Interviewer: An exposed-looking tryptophan stands out in this site on the target, a dienelactone hydrolase domain-containing protein from Pentapetalae.

The target sequence is: MAVEFAKPVIHGLQEKGISKIGAAGLCWGAKVVVELAKDADIQVAALLHPTFVTLDDIKGVKVPVVILGAEFDKISPPELVKQFEAALQAKPEVDHFVKMFPGVSHGWTVRYRDEDVTAVKSAQEAHQDLVDWFGKCLQTAHSAL

The starting minibinder, 78 residues long, is: QPYLTLYLRLPSPGPRLTLALAMRRGDSPADAGYVLMWADPQEDDYEEEGEIEEGPISEGFSEEEKERARRLMRSLVQ

A model of the two together, with the target as the first chain:
């Protein structure tokens, strides 16, 4: 359902001449992004504390992908994220980066108490990793044009 | 390398959608980075639809540079 609405948005940007499009999905949004990553509509993907993302989804990814996971995540626990990484390691054509964040729970990148200095730092670190990933990979896609 | 970053909330069913624009000083629209961000609706309730916000690493850009980027971003969603 949400994927069907995402494609017109991407198409609209492409019609306006935008060919370097990344996508990031947080929680439920990661399912939208991983489905888009199976096609050529986006050039780079990021999945943060994913929800509804399966190993089969990851096996279908065709674009560079970063996965940022939480140590205390019941939805995508470290064991599952390690399986995601292993599946990506079996795909030499897909650049990837998988990172686990200690001491945080599902949703930490958007749900933290401002007074919790450690949680704030972990969220900022994840944000910086995301910016770095898109900067690296979108430059690569740009040079192919 | 410093980036001007802007965020614009777009209509979306299910997960909330934000368009992020990242530009270095001197970039053309074709050189800029464009990222669509989908988040759980219950986790993304501090932005009004259609409002553009500056990212935390936009320091050092003039108001003229920022306004030019805002005009670009608005034109992409028309």
């Amino acid at each position: 359902m949400a994927v069907e609405f995402a494609k017109p948005v991407i198409h609209g940007l492409q019609e306006k001449g935008i060919s370097k499009i990344g996508a990031a999905g947080l929680c439920w949004g990661a399912k939208v992004v991983v489905e888009l990553a199976k096609d050529a509509d986006i050039q780079v993907a990021a999945l943060l504390h994913p929800t509804f993302v399966t190993l089969d989804d990851i096996k279908g990814v065709k674009v560079p992908v970063v996965i940022l996971g939480a140590e205390f995540d019941k939805i995508s626990p470290p064991e599952l994220v390690k399986q995601f990484e292993a599946a990506l390691q079996a795909k030499p054509e897909v650049d990837h980066f998988v990172k686990m964040f200690p001491g945080v729970s599902h949703g930490w990148t958007v749900r933290y108490r401002d007074e919790d200095v450690t949680a704030v730092k972990s969220a900022q670190e994840a944000h910086q990793d995301l910016v770095d990933w898109f900067g690296k990979c979108l430059q690569t896609a740009h040079s192919a044009l | 390398q410093p980036y001007l970053t802007l965020y614009l909330r777009l209509p979306s069913p299910g997960p909330r959608l934000t368009l992020a624009l990242a530009m270095r000083r001197g970039d053309s629209p074709a050189d800029a980075g464009y990222v669509l961000m989908w988040a759980d609706p219950q986790e993304d309730d501090y932005e009004e639809e259609g409002e553009i916000e500056e990212g935390p690493i936009s320091e050092g850009f003039s108001e003229e540079e920022k306004e030019r980027a805002r005009r670009l971003m608005r034109s992409l969603v028309q």

How do they meet?

Designer: Everything I say about structure and binding comes from computed predictions, not measurements. That tryptophan, target W28, lies against binder P15. The binder's third strand pairs with target G22, A24 and L26 through backbone hydrogen bonds, and its helix reaches target K16 and I18. Each mutant is built on and compared with the best design so far, the incumbent.

Interviewer: Does L36Y+D40N hold the target more firmly than the start?

Designer: No, far less firmly, by prediction. Binder L36, in the third strand, pairs with target G22 and A24 and rests against V9 and L13, while binder loop residue D40 only grazes the target. The mutant has no reliable placement. Tyrosine may be too bulky here, but the edits aren't separated.

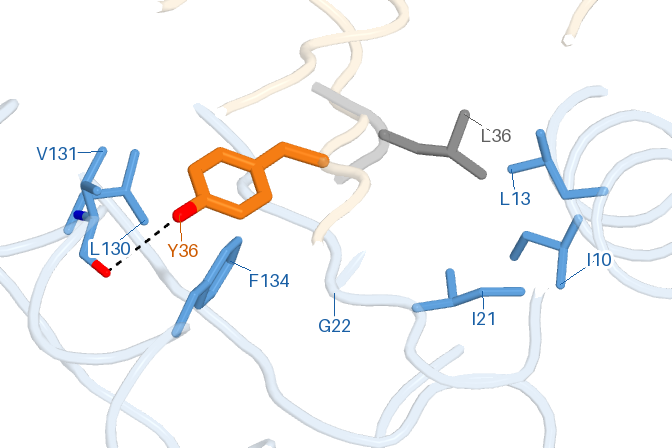
L36Y beside target I10, L13 and G22, with the old side chain gray, the new one orange and target residues blue. The close-ups each come from a single predicted structure, whose polar contacts are dashed; the discussion ignores those that don't recur across predictions.

Interviewer: Sum up what L19A does to binding.

Designer: Greatly reduced predicted binding, with no dependable pose. Binder L19, in the second strand, only brushes target L13, so contacts hardly explain it. The leucine may support the binder's own fold.

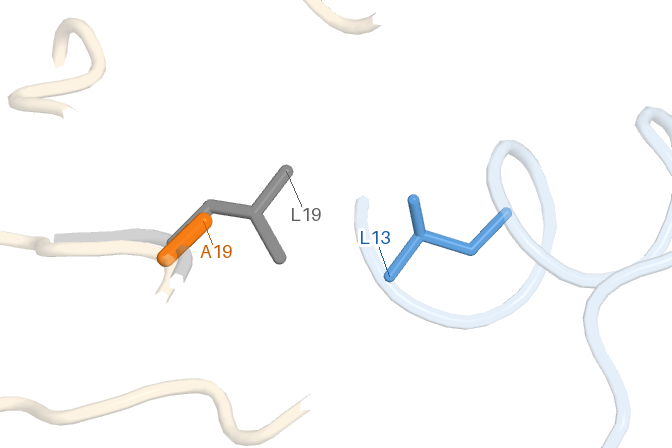
L19A beside target L13.

Interviewer: Your verdict on D31H: tighter, looser or the same?

Designer: Far looser, as modelled. Binder D31 sits in a loop without lasting target contact, yet the histidine mutant cannot be placed confidently. The contacts don't say why.

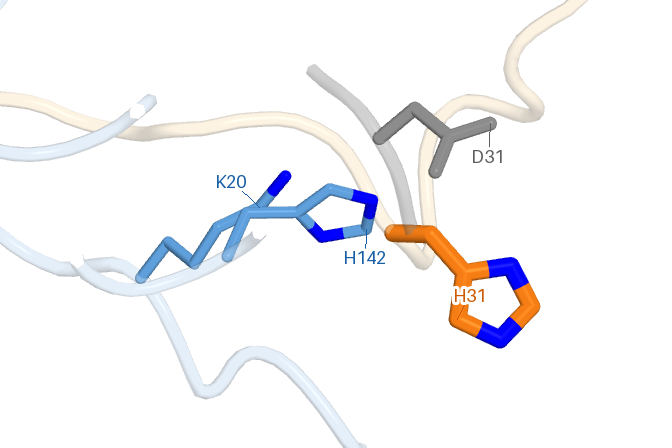
D31H with target K20 and H142.

Interviewer: Is the target held more firmly with Y34L?

Designer: No, the predicted hold is far weaker. Binder Y34, in the third strand, leans on target I18 and pairs with G22. Leucine leaves the pose uncertain, perhaps because it cannot reproduce the ring's broad packing.

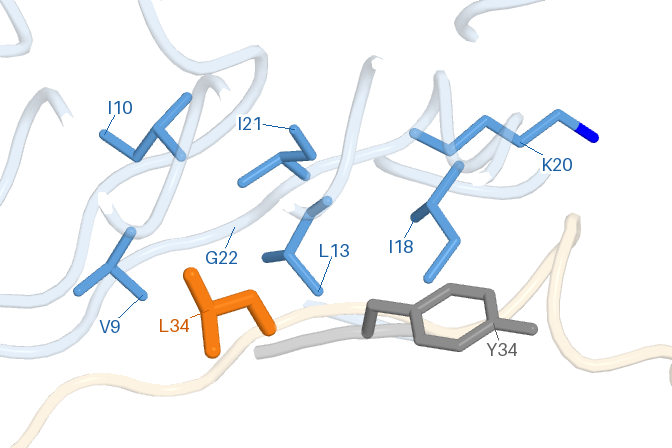
Y34L near target L13, I18 and G22.

Interviewer: What is the binding consequence of L36V+W38F?

Designer: Sharply reduced binding is predicted. Both binder residues belong to the pairing strand, with L36 against target V9 and L13, and W38 against target A6, G29, V32, V33 and L36. No trustworthy pose remains. Shrinking both may remove too much packing, though neither can be blamed alone.

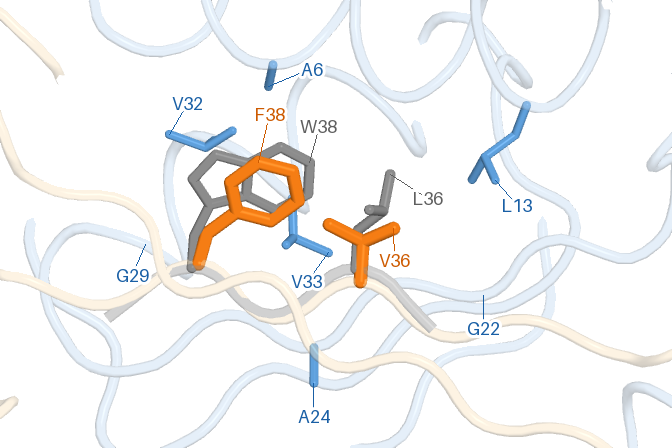
L36V+W38F among target A6, L13, V32 and V33.

Interviewer: Tighter, looser or the same for W38I?

Designer: Tighter in the prediction, making this the incumbent. Binder I38 keeps the backbone bonds to target A24 and L26 and the packing with G29, V32 and V33, but gives up target A6 and L36. The pose shifts: binder Y3 meets target G135, binder Y7 hydrogen-bonds to target H127, and binder L10 reaches target V9. Compact, strand-favoring isoleucine plausibly lets the binder settle better.

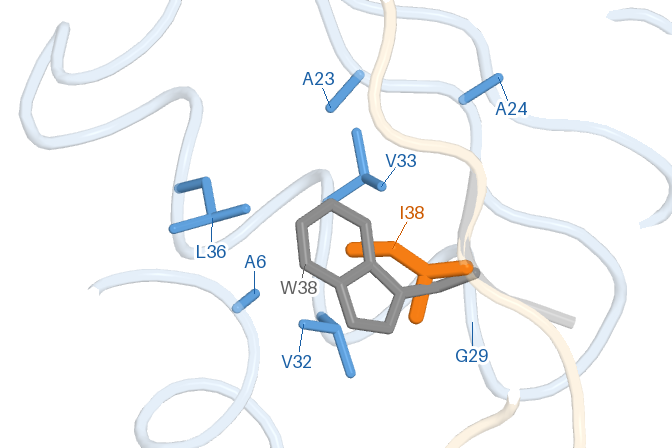
W38I with target A24, G29, V32 and V33.

Interviewer: Does A32E+S75D grip more firmly than that incumbent?

Designer: No, far less firmly, as computed. Binder loop position 32 skims target K20 either way, but helix position 75 loses its backbone hydrogen bond to target K16. The binder moves, losing packing against target G135, V9 and F5. Either added charge could be responsible.

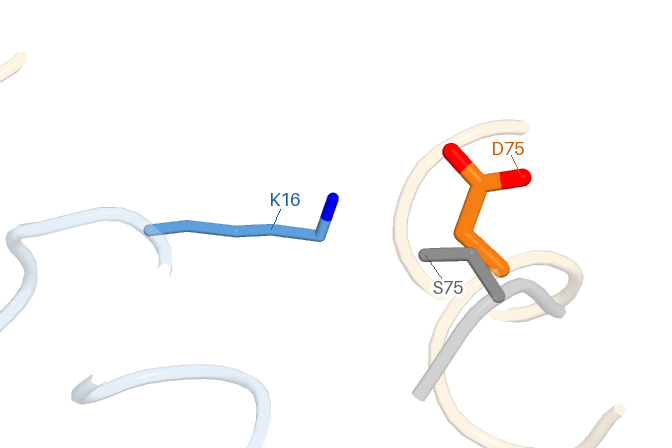
S75D near target K16, with the old binder laid onto the new pose.

Interviewer: How would you summarise L76E?

Designer: Reduced predicted binding. L76, on the binder's helix, nestles against target L13, K16 and I18, with a backbone hydrogen bond to K16. Glutamate retains only the I18 contact, suggesting that a charge suits this greasy patch poorly.

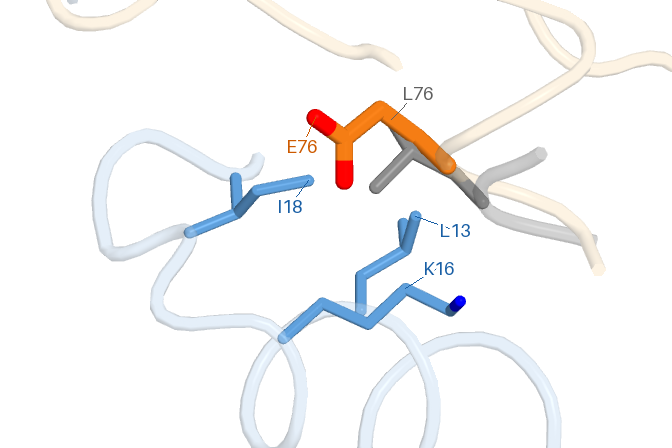
L76E with target L13, K16 and I18.

Interviewer: What's the verdict on A22L+D27Q?

Designer: Tighter, the predictions say, and both edits carry forward. Neither binder position had a consistent target contact. Now L22, in the second strand, covers target V131 and F134 and makes a backbone hydrogen bond to Q139. Binder loop residue Q27 also hydrogen-bonds to target Q139. Both look useful, but their shares are unknown.

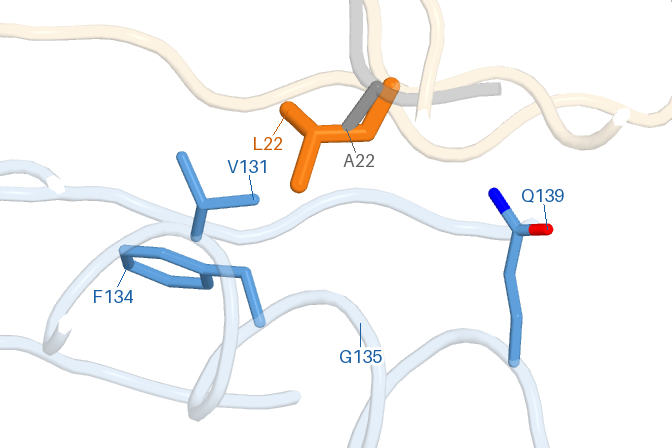
A22L with target V131, F134 and Q139.

Interviewer: Does A30E+P56E bind more firmly?

Designer: No, about as firmly, by prediction, so the incumbent stays. Both are binder loop positions. Position 30 still grazes target I18, while 56 loses its packing against target H127 at no evident cost.

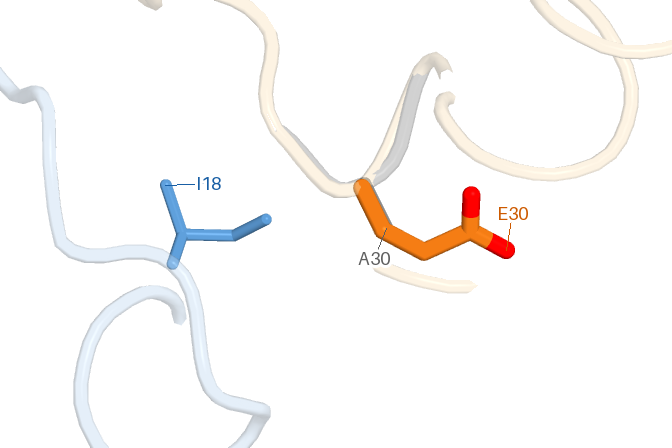
A30E beside target I18.

Interviewer: Summarise the effect of P15I+P56N.

Designer: Essentially unaltered predicted binding. In its loop, binder I15 keeps proline's contacts with target A2 and W28 but drops F5, and binder N56 lets go of target H127. Neither edit is kept.

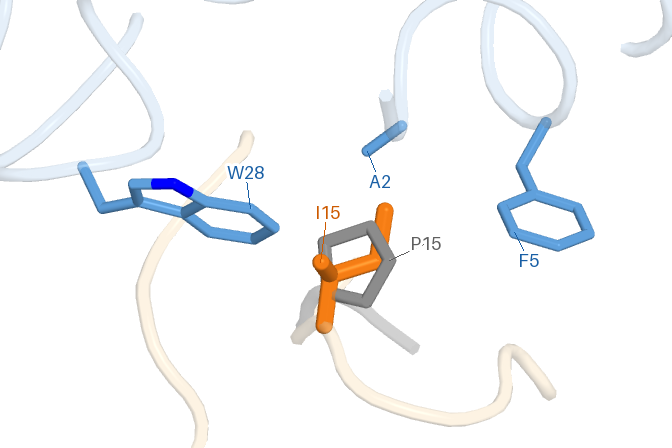
P15I with target A2, F5 and W28.

Interviewer: Is A32L tighter, looser or the same?

Designer: Looser, as modelled. Binder A32 lightly touches target K20 and Q139; leucine brushes only K20. Farther away, binder D40 loses its hydrogen bond to target W28's backbone. The added bulk apparently buys no packing, though the distant loss is unexplained.

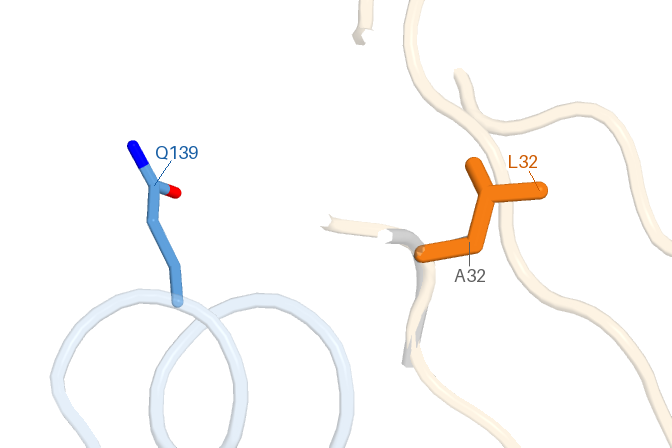
A32L near target Q139.

Interviewer: Would P15F hold the target more firmly?

Designer: No, the computed hold is about equal, so proline stays. Phenylalanine also covers target A2, F5 and W28. Binder S12 gains contact with target F5, but binder L10 loses target V9, binder L36 loses target A6, and binder D40 loses its bond to target W28.

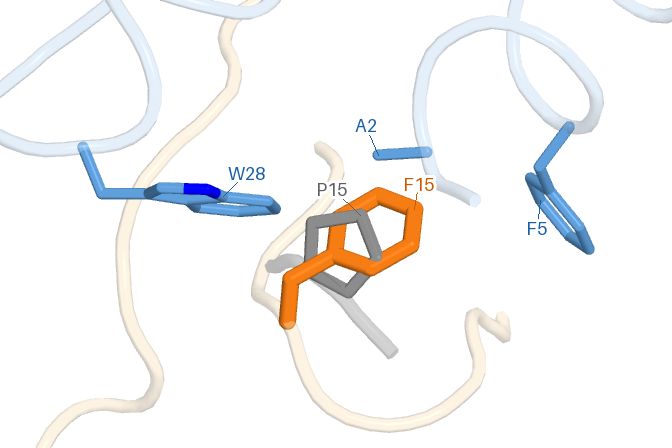
P15F with target A2, F5 and W28.

Interviewer: What does P56A mean for binding?

Designer: Little predicted change, and it isn't adopted. Alanine gives up proline's contact with target H127, and this lone edit suggests that the contact is dispensable.

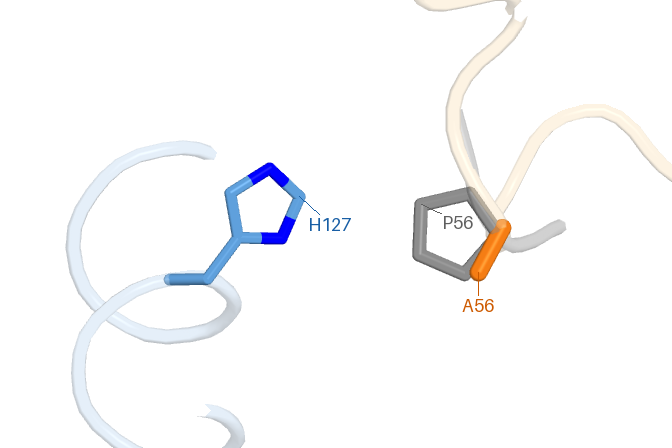
P56A near target H127.

Interviewer: Your call on L22K+G33I?

Designer: Looser, by prediction. Binder I33, in the third strand, turns glancing contacts with target K20, L138 and Q139 into packing, and binder Y34 gains target L13. But binder K22 merely skims target V131, losing F134 and the Q139 bond, while binder Y3 and Y7 lose contacts along that target helix. Charge on a hydrophobic patch may outweigh the gains, though neither edit is isolated.

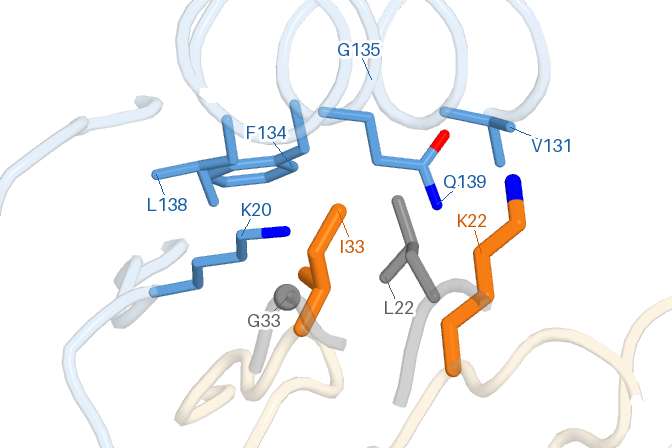
L22K+G33I with target K20, V131, F134, L138 and Q139.

Interviewer: Is binding firmer with M37Q?

Designer: No, it is expected to be about as firm, and methionine stays. Although it lies in the binder's pairing strand, either residue scarcely meets target A24, which may explain the tolerance.

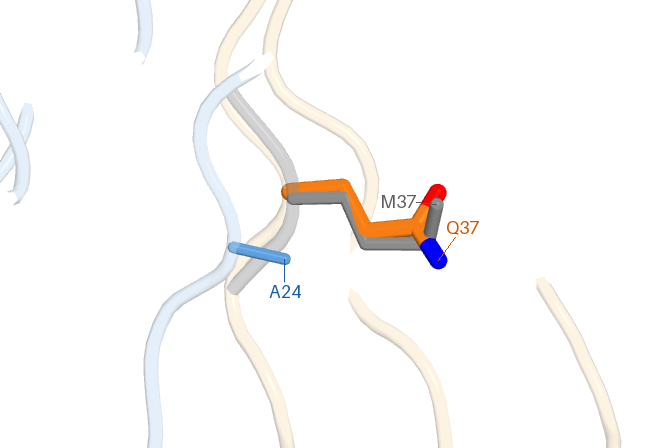
M37Q beside target A24.

Interviewer: Sum up Y34M+L76R.

Designer: Reduced binding is predicted. Binder M34 keeps its backbone pairing with target G22 but loses that with K20, along with the I18 packing. Binder R76 keeps target I18 but loses L13 and K16. Backbone bonds from binder D31 to target K20 and binder S75 to target K16 also disappear. Both edits plausibly weaken the same region.

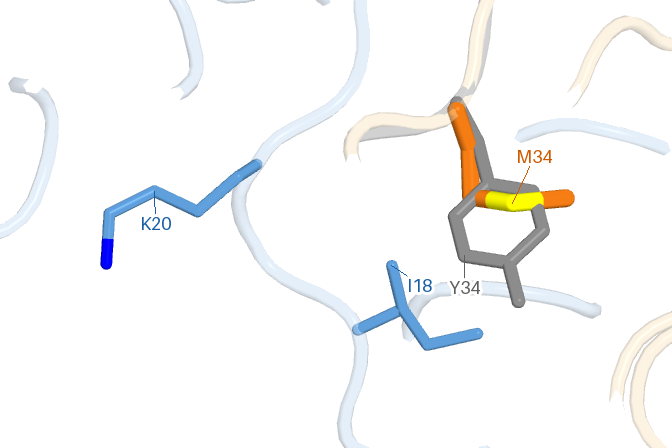
Y34M with target I18 and K20.

Interviewer: And D40P: tighter, looser or the same?

Designer: Tighter, as computed, and it becomes the incumbent. Binder D40 touches target W28 and hydrogen-bonds to its backbone. Proline sacrifices that bond but lies against both target C27 and W28. Its nonpolar ring probably suits this surface and may stiffen the loop.

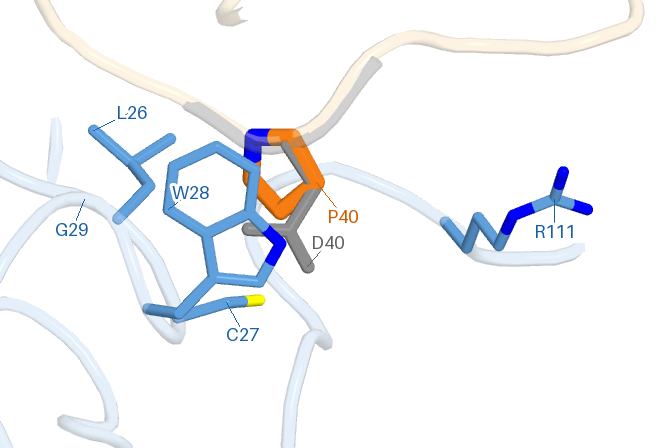
D40P with target L26, C27 and W28.

Interviewer: Does P56Q leave the target more firmly bound?

Designer: No, about as firmly in the prediction, so it isn't kept. Like the other replacements here, glutamine loses the contact with target H127 without apparent penalty.

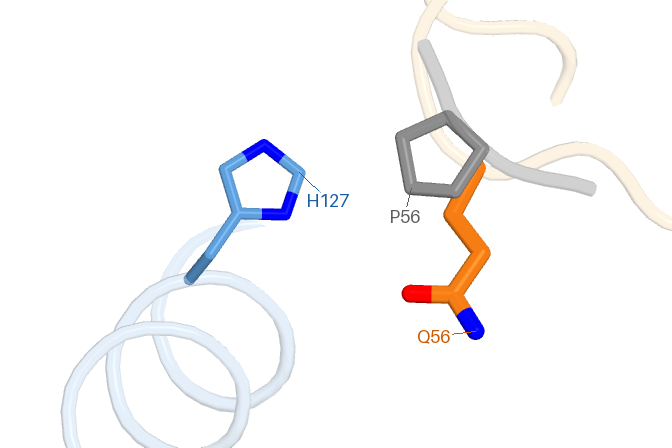
P56Q near target H127.

Interviewer: Which design ranks highest overall?

Designer: The one carrying A22L+D27Q+W38I+D40P. Its predicted binding is far better than the start's, and its interface is confidently modelled.

Its sequence is: QPYLTLYLRLPSPGPRLTLALLMRRGQSPADAGYVLMIAPPQEDDYEEEGEIEEGPISEGFSEEEKERARRLMRSLVQ

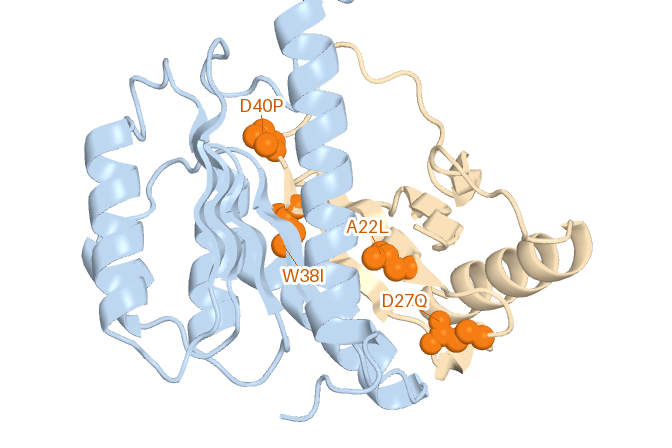
The whole final complex, with the target pale blue, the binder pale orange and side chains differing from the start as orange spheres.

Interviewer: What does this target want from a binder?

Designer: The predictions favor a strand that pairs with the target backbone from K20 to L26, carrying tyrosine at binder position 34, leucine at 36 and isoleucine rather than tryptophan at 38. Around it, they favor proline at 40 against target C27 and W28, and leucine at 76 against target L13, K16 and I18. Leucine at 22 and glutamine at 27 are favored as a pair, facing target V131, F134 and Q139.

Binder positions 15, 37 and 56 tolerate the replacements tried. The predictions argue against trimming binder L19, putting histidine at 31, enlarging A32 or placing a charge at 76. On the weaker evidence of combined edits, they also discourage charges at 22 and 75 and resizing binder L36.